Designing a minibinder against a Trichostrongylidae triacylglycerol lipase

Target lipase, possibly one domain of the full protein: MAMLSDIQVHGSSRKGLRWDIRQHAQRNKDDTSQNMLLIFIFYGSLTFTLAYPPNPWWKLPTYSDELARSKMLPLAAAAYSNWPQMCLENRFTNAVLSEAQSKCNVYLKLKRQVNVSCGPLDDNDVCFGFTAVLHDNKTIVISFRGTTTFLQLVAEADLSVFYDKVPWIAGGWVSRYFFDGFMGLWYTGMGDDFAALREQYPEYEIWVTGHSLGAALASLASSYIIATNQVSPMSLRLVTFGQPRVGDVFYSWVHDRQMSYSFRVTHWRDVVPHVPPEMFELYYHHMSEAFYPLEMTIGTNYTVCYANESKKCSDGLFDPTSIKDHLHYFGVDVSEYGEYGCNKTMDAIAQN

Starting binder, 86 residues: MEEKKRRLTREEMKRMIELVQKVMAGGNEEDLKELFEFAEELEREGANIDQFISALEFLIENSGHNPEIREKAKKLAEKLKRRKRR

Here is the predicted structure of the unmutated complex.
């Protein structure tokens, strides 16, 4: 019980202060040098050309349960299917799957890469991602799936894979495990497919999503395409499900500044958002979190935390160790839902 | 044959983060030197300093308004990287 009192007294209040930009500005309104420093940090000199647009502090994004539940979850689930087109057709009008399907480890015919991008060398569990266009939404989609190998590592509480981090192009260091998965998929076809779609539909919004390991890859993909100037930050929405910590605190701070719309959706006692533990080897979440208790049924209250780590959301739970809650989002088993084409019969059960 | 280095404690990580924030807020070379000296102190005590390399690389990418800080951070990061390779 000492751990709970320590957490409540000190850890969570500091995160709350970080997110209260208006109150921070008010507390410092009589300190001209600090106000100028904040302006200088975010805007630079007036003659400086922006590397990315500033994120206005008074325009926090609004979380949408409908977007996450009705659109992003089916897209994340579709990545588990060998036939994502079926889910796309069942859930969206005028949806077109990109022709190239990228798979990590397959593009080289070398299934025995040591430290392979998707995890251990068991060839039965490969990374997968897809790109697609939702014409009625004027949207390009990037989606990644998880793997059974990653779930096994979590179930065994095997944190050894998280000690190895690599520098990230946008800043900070990220898990080599997730880095290899993303780079493998991106450079075996997904990146070219995305670039072609961007050229063809330059006005379309970008939706990036994934569940479990796929959520970590989605985090990296969104950061990557903003950092390489392929997408305006204002044109991208990142929504993930059951996301682990991806990189260190510096990755998270950069990610926070890159994204105008980013929500990690977390289900009750899902263990994966807590892996690796907060500040284990400096691992830290990027903001923001949408936390749902219980079964996530329609109409159930949920909490939105505009913070990297908050005890008001999933960090406040005692013993969040559920694999079952990880596998089920919005009342469906995510991989099964995607494999069955995002079937509306399963939606009826989830709605009650 | 590789020697196993201890991990940083929570308090050591917190101090590292505070020094990074101080450099970001103040932007002077003395604060960078303090961060580097802390890394050297912990290395002599057997700690893994990979996280300090990450910290210095973050400062390189996020000190665009201060070329002196960016260049100093580059040099210090390379010094730590060379020591790790040994």
């Amino acid at each position: 019980m000492a751990m709970l009192s320590d957490i409540q007294v000190h850890g969570s209040s500091r995160k709350g202060l970080r997110w209260d930009i208006r109150q921070h500005a008010q507390r410092n309104k009589d300190d001209t040098s600090q106000n100028m420093l904040l302006i200088f940090i975010f805007y630079g000199s007036l003659t400086f050309t922006l590397a990315y647009p500033p994120n206005p502090w008074w325009k926090l994004p609004t979380y949408s349960d409908e977007l996450a539940r009705s659109k992003m979850l089916p897209l994340a689930a579709a990545a588990y299917s060998n036939w994502p087109q079926m889910c796309l057709e069942n859930r969206f009008t005028n949806a077109v799957l990109s022709e190239a399907q990228s798979k990590c480890n397959v593009y080289l015919k070398l299934k025995r890469q040591v430290n392979v991008s998707c995890g251990p060398l068991d060839d039965n569990d490969v990374c997968f991602g897809f790109t697609a266009v939702l014409h009625d939404n004027k949207t390009i989609v990037i989606s990644f799936r998880g793997t059974t190998t990653f779930l096994q590592l979590v179930a065994e509480a095997d944190l050894s894979v998280f000690y190895d981090k690599v520098p990230w192009i946008a800043g900070g260091w990220v898990s080599r495990y997730f880095f290899d998965g993303f780079m493998g998929l991106w450079y075996t076809g997904m990146g070219d497919d995305f670039a072609a779609l961007r050229e063809q539909y330059p006005e379309y919004e970008i939706w990036v999503t994934g569940h479990s390991l796929g959520a970590a890859l989605a985090s990296l993909a969104s950061s990557y395409i903003i950092a390489t100037n392929q997408v305006s930050p204002m044109s991208l929405r990142l929504v993930t499900f059951g996301q682990p910590r991806v990189g260190d605190v510096f990755y998270s701070w950069v990610h926070d500044r890159q994204m105008s719309y980013s929500f990690r959706v977390t289900h009750w006692r899902d263990v994966v958002p807590h892996v690796p533990p907060e500040m284990f080897e400096l691992y830290y979440h990027h903001m923001s979190e949408a936390f749902y208790p219980l079964e996530m049924t329609i109409g159930t209250n949920y909490t939105v935390c505009y913070a990297n780590e908050s005890k008001k959301c999933s960090d406040g739970l005692f013993d969040p160790t559920s694999i079952k809650d990880h596998l089920h989002y919005f009342g469906v088993d995510v991989s099964e839902y995607g494999e069955y084409g995002c079937n509306k019969t399963m939606d009826a059960i989830a709605q009650n | 044959m590789e020697e196993k280095k201890r991990r940083l404690t929570r308090e050591e990580m917190k101090r590292m983060i505070e020094l990074v924030q101080k450099v970001m807020a103040g932007g002077n070379e003395e604060d960078l030197k303090e961060l580097f000296e802390f890394a050297e102190e912990l290395e002599r005590e057997g700690a893994n300093i990979d996280q300090f390399i990450s910290a210095l690389e973050f400062l390189i990418e996020n000190s665009g308004h201060n070329p002196e800080i960016r260049e100093k951070a580059k040099k210090l990061a390379e010094k730590l990287k060379r020591r790790k390779r040994r």

The site combines a helical stretch of the target (V249, F250, W253, V254) with the strand residue W173 and nearby residues Y163, D248, M279, E281 and L282. The binder meets it with helices 1 and 3 and a loop near its N-terminus. All structures and mutation effects here are computed, not measured. Each trial mutates the working design, meaning the best binder so far.

1. What happens with R7L and Q51K? The binder's loop residue R7 rests against target Y163 and E281 and forms a salt bridge with E281. Q51, in helix 3, hydrogen-bonds to that glutamate's backbone and touches target L282. The pair is expected to hurt badly, and no reliable pose emerges. Leucine cannot form the salt bridge and lysine may not reproduce the hydrogen bond, so either could be responsible.

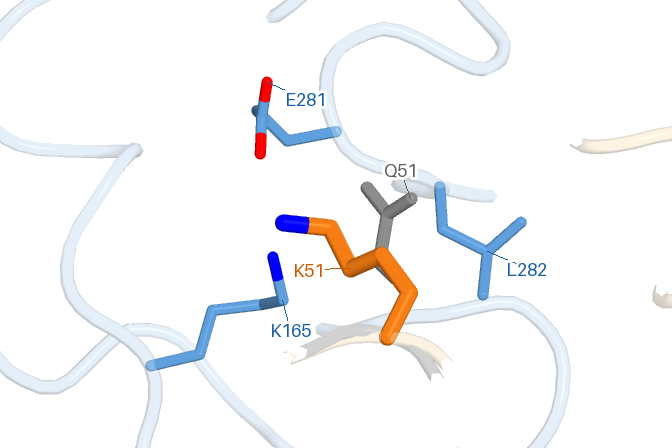
Q51K near target K165, E281 and L282, with the old side chain in gray, the new one in orange and target residues in blue. Dashes in these pictures mark polar contacts in a single prediction; the discussion ignores those that don't recur across predictions.

2. How do R7K and E57L fare? R7 holds the salt bridge just described, while E57 in helix 3 only grazes target W173. This variant is expected to be a much weaker binder, with no dependable placement. Lysine keeps the charge but lacks arginine's broad, flat tip, and leucine removes a charge at the interface's edge. Their effects cannot be separated.

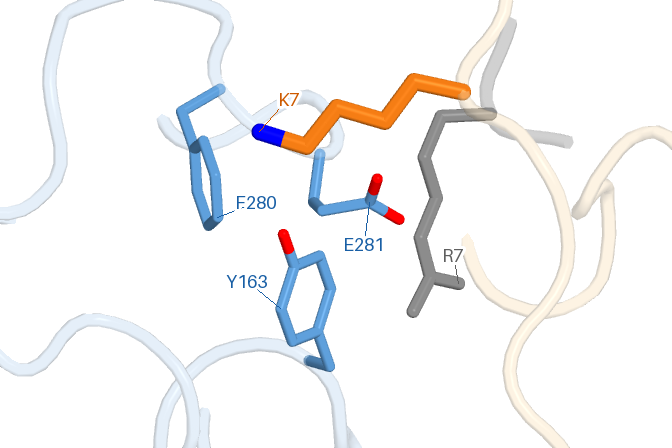
R7K with target Y163, F280 and E281.

3. What does N62E do? N62, in helix 3, makes only glancing contact with target V254 and R257. The predicted effect is positive. E62 forms a salt bridge with target R257, probably because glutamate adds both reach and a complementary charge. N62E joins the working design.

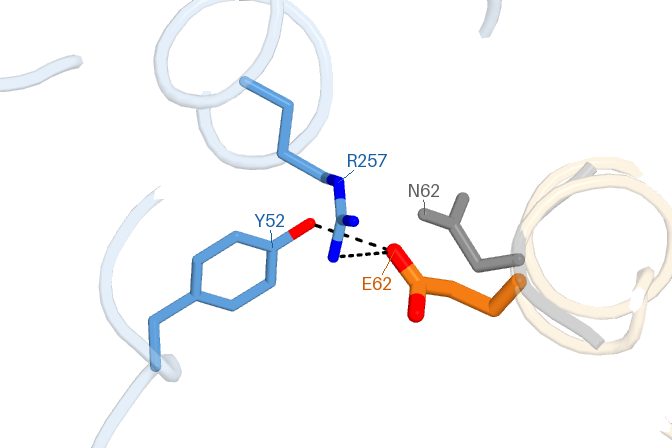
N62E with target Y52 and R257.

4. What about Q21L with E57L? Q21, in helix 1, brushes target L50 and W253, and E57 is still just touching target W173. The predicted effect is strongly negative, and the binder's position becomes uncertain. Both mutations put leucine in place of a polar residue, so simply adding hydrophobic groups beside tryptophans does not seem to be enough.

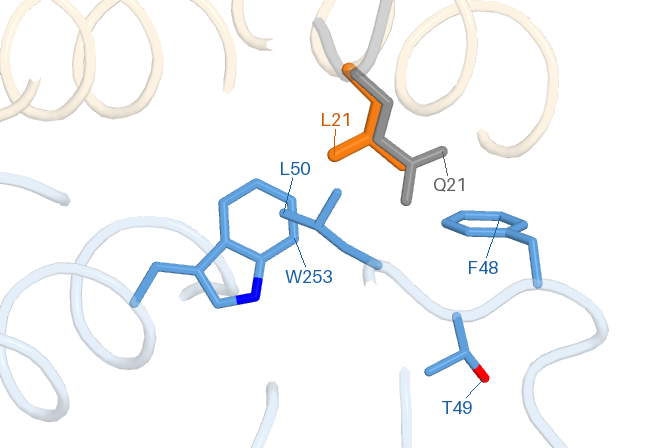
Q21L with target F48, T49, L50 and W253.

5. How does the binder respond to M24I and A55L? M24 in helix 1 lies against target W253, and A55 in helix 3 against target F250. Together they are expected to hurt greatly, leaving no trustworthy pose. Leucine may be too large for alanine's space, and branched isoleucine may adapt less easily than methionine, but neither is tested alone.

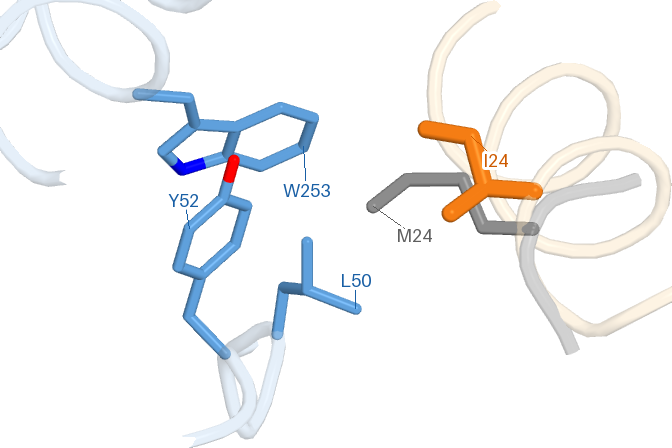
M24I with target L50, Y52 and W253.

6. What follows from I17L and V20M? Both sit in helix 1, where I17 contacts target V249, F250 and L282, and V20 contacts F250. A much weaker binder is expected. L17 trades target V249 for F48, M20 stays on F250, and the binder shifts. Its Q21 gains a hydrogen bond to the target's T49 backbone, and Q51 turns toward target D248 and W173. However, Q51 loses its bond to the target's E281 backbone, while R7 and M16 lose their packing on target E281 and L282. The reshaped side chains may push the binder off that loop.

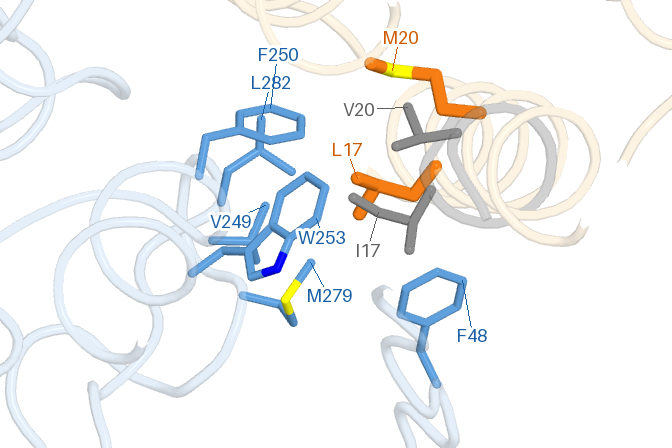
I17L and V20M with target F48, V249, F250, W253, M279 and L282.

7. What is the effect of R7L with R10F? R7 pairs with target E281 and leans on Y163, whereas R10 in helix 1 skims target L46, E278 and M279. The predicted effect is negative and large, with no clear docking position. Two positive charges disappear beside target glutamates, a plausible cause. Every replacement of R7 so far has fared poorly, though always alongside another mutation.

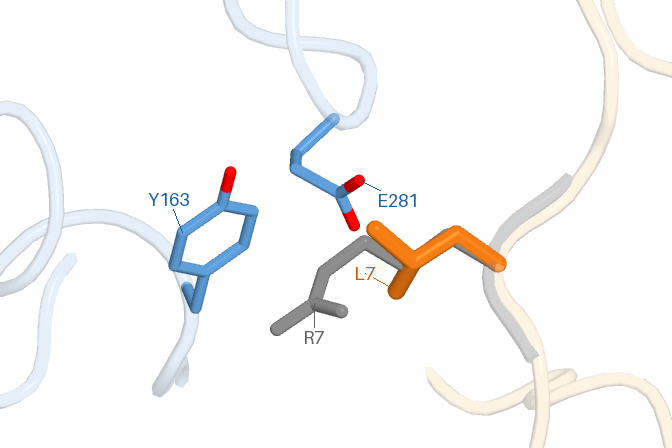
R7L with target Y163 and E281.

8. What does E62R do? E62, in helix 3, forms the salt bridge with target R257. Reversing its charge is expected to hurt severely, and the complex has no reliable pose. Two arginines would now face each other and probably repel. With trial 3, this single mutation supports a preference for negative charge here.

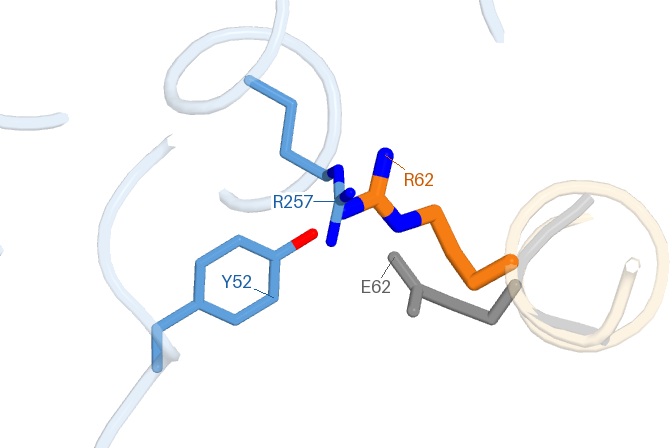
E62R with target Y52 and R257.

9. How do R10K and G26S fare? Both are in helix 1, with R10 lightly touching target L46, E278 and M279, and G26 making no consistent target contact. The variant is expected to be a stronger binder. The pose shifts, yet neither new residue holds a steady contact, so the contacts do not explain the gain. Both mutations are carried forward.

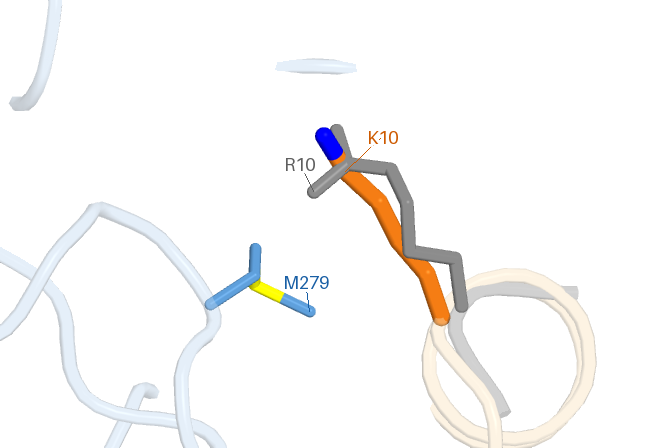
R10K with target M279.

10. What happens with D50E and L59Q? In helix 3, D50 rests on target W173, and L59 has no lasting contact with the target. The pair is expected to hurt considerably, and no convincing pose is found. The longer glutamate may fit poorly against the tryptophan, or polar glutamine may disturb the binder's own packing.

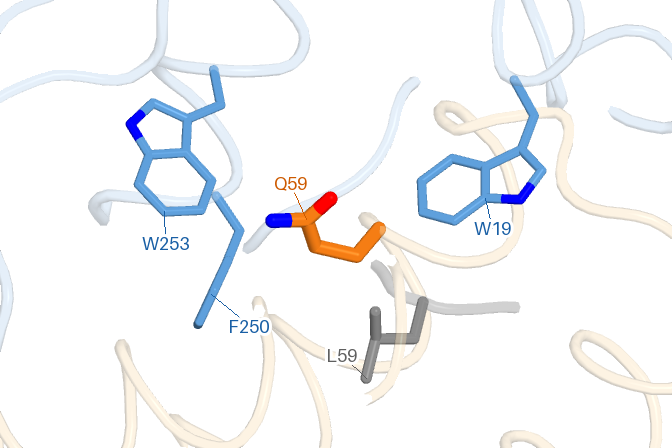
L59Q with target W19, F250 and W253.

11. What about M24Y with E57V? In the current working design, M24 touches target Y52, and E57 hydrogen-bonds to target W173. The result is expected to be a far weaker binder, and its placement is unresolved. Valine cannot make that hydrogen bond and suits helices less well, while tyrosine adds rigid bulk. Either could account for the drop.

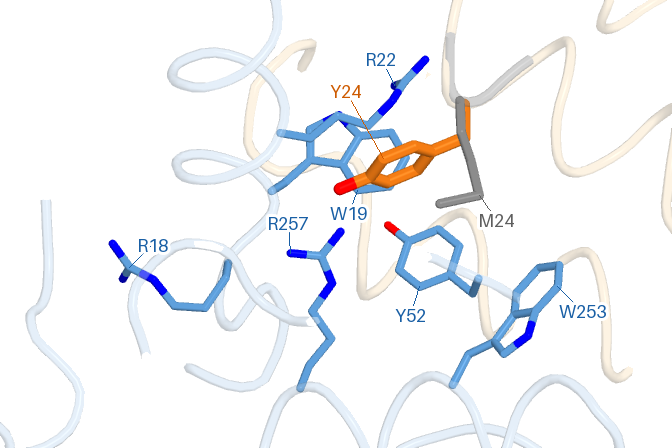
M24Y with target R18, W19, R22, Y52, W253 and R257.

12. What comes of I17V and I60V? I17 in helix 1 now contacts target V249 and L282, while I60 in helix 3 has no regular target contact. The pair is expected to help. V17 keeps target V249 and exchanges L282 for W253, V60 stays out of contact, and the shifted binder loses the packing of its S54 on target F250. A smaller residue at 17 may let helix 1 settle better, although I60V could contribute from within the binder. Both enter the working design.

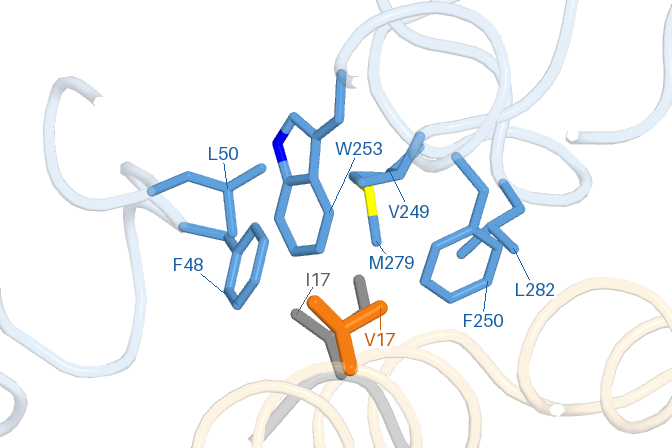
I17V with target F48, L50, V249, F250, W253, M279 and L282.

13. What does A55V do by itself? A55, in helix 3, sits against target F250. The predicted effect is sharply negative. V55 still touches F250, but the binder moves. V17 and M24 gain contacts with target L50 and Y52, while I53 leaves target W173, and the hydrogen bonds from S54 to target D248 and from E57 to target W173 are lost. The extra bulk probably levers helix 3 out of place, which also fits the A55L variant in trial 5.

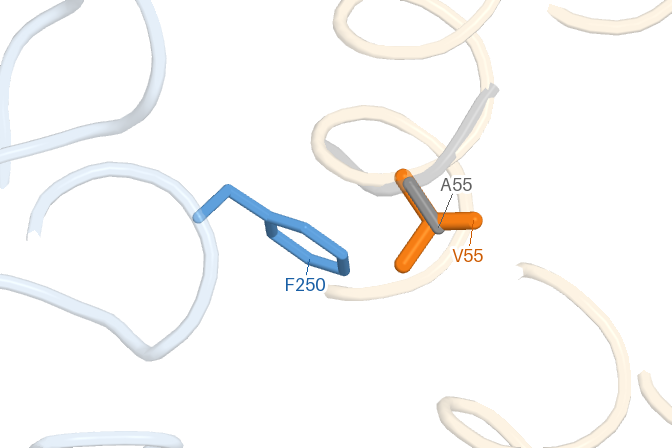
A55V with target F250.

14. How does V17T fare? V17, in helix 1, nestles against target V249 and W253. This mutation is expected to hurt a great deal, and no reliable pose remains. Threonine has nearly valine's shape but replaces a methyl with a hydroxyl, so the likely cost is burying a polar group in a hydrophobic patch.

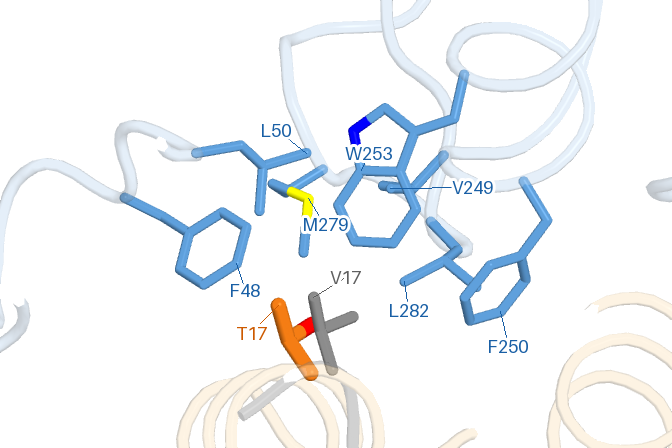
V17T with target F48, L50, V249, F250, W253, M279 and L282.

15. What is the effect of E29R? E29 lies in helix 2 and has no steady contact with the target. The predicted effect is about neutral. The pose shifts, but R29 finds no stable partner either, which probably explains why this charge reversal matters so little. The working design keeps E29.

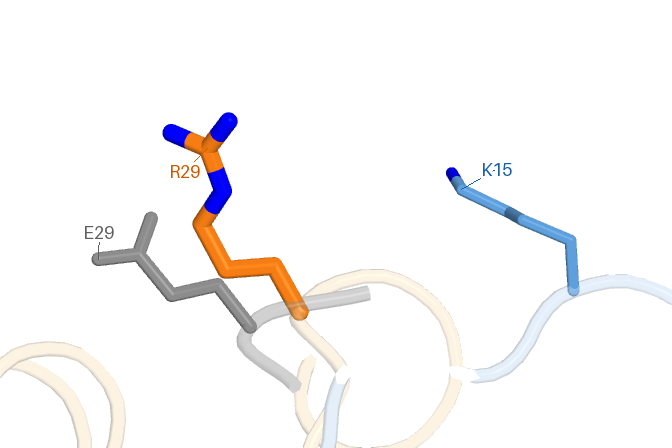
E29R with target K15.

The best design overall comes from trial 12 and carries R10K, I17V, G26S, I60V and N62E. It is expected to be a much stronger binder than the start, and its interface is predicted with confidence.

Final binder: MEEKKRRLTKEEMKRMVELVQKVMASGNEEDLKELFEFAEELEREGANIDQFISALEFLVEESGHNPEIREKAKKLAEKLKRRKRR

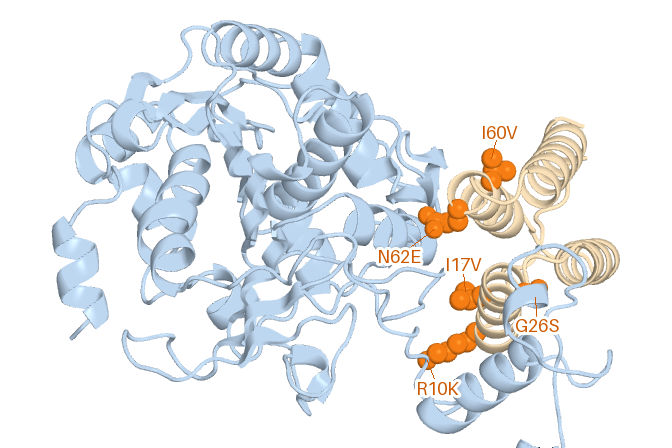
The whole final complex, with the target in pale blue, the binder in pale orange and side chains that differ from the start as orange spheres.

The predictions favor a close-fitting hydrophobic center on target V249, F250, W253 and V254, supplied by binder V17, V20, A55 and F58. Position 17 does best small and nonpolar, and position 55 does best as alanine. Binder M13 and M16 extend the packing to target L282, and K10 and M13 reach target M279.

Around that center, the predictions favor matched polar partners, most clearly glutamate at binder position 62 opposite target R257. The final model also has hydrogen bonds from binder S54 to target D248, Q51 to the target's E281 backbone and E57 to target W173, which binder D50 and I53 also contact. Binder R7 lies against target Y163 and E281. Keeping R7, D50, Q51 and E57 looks prudent, though each was changed only in pairs. The clearest things to avoid are positive charge at 62, extra bulk at 55 and a polar side chain at 17.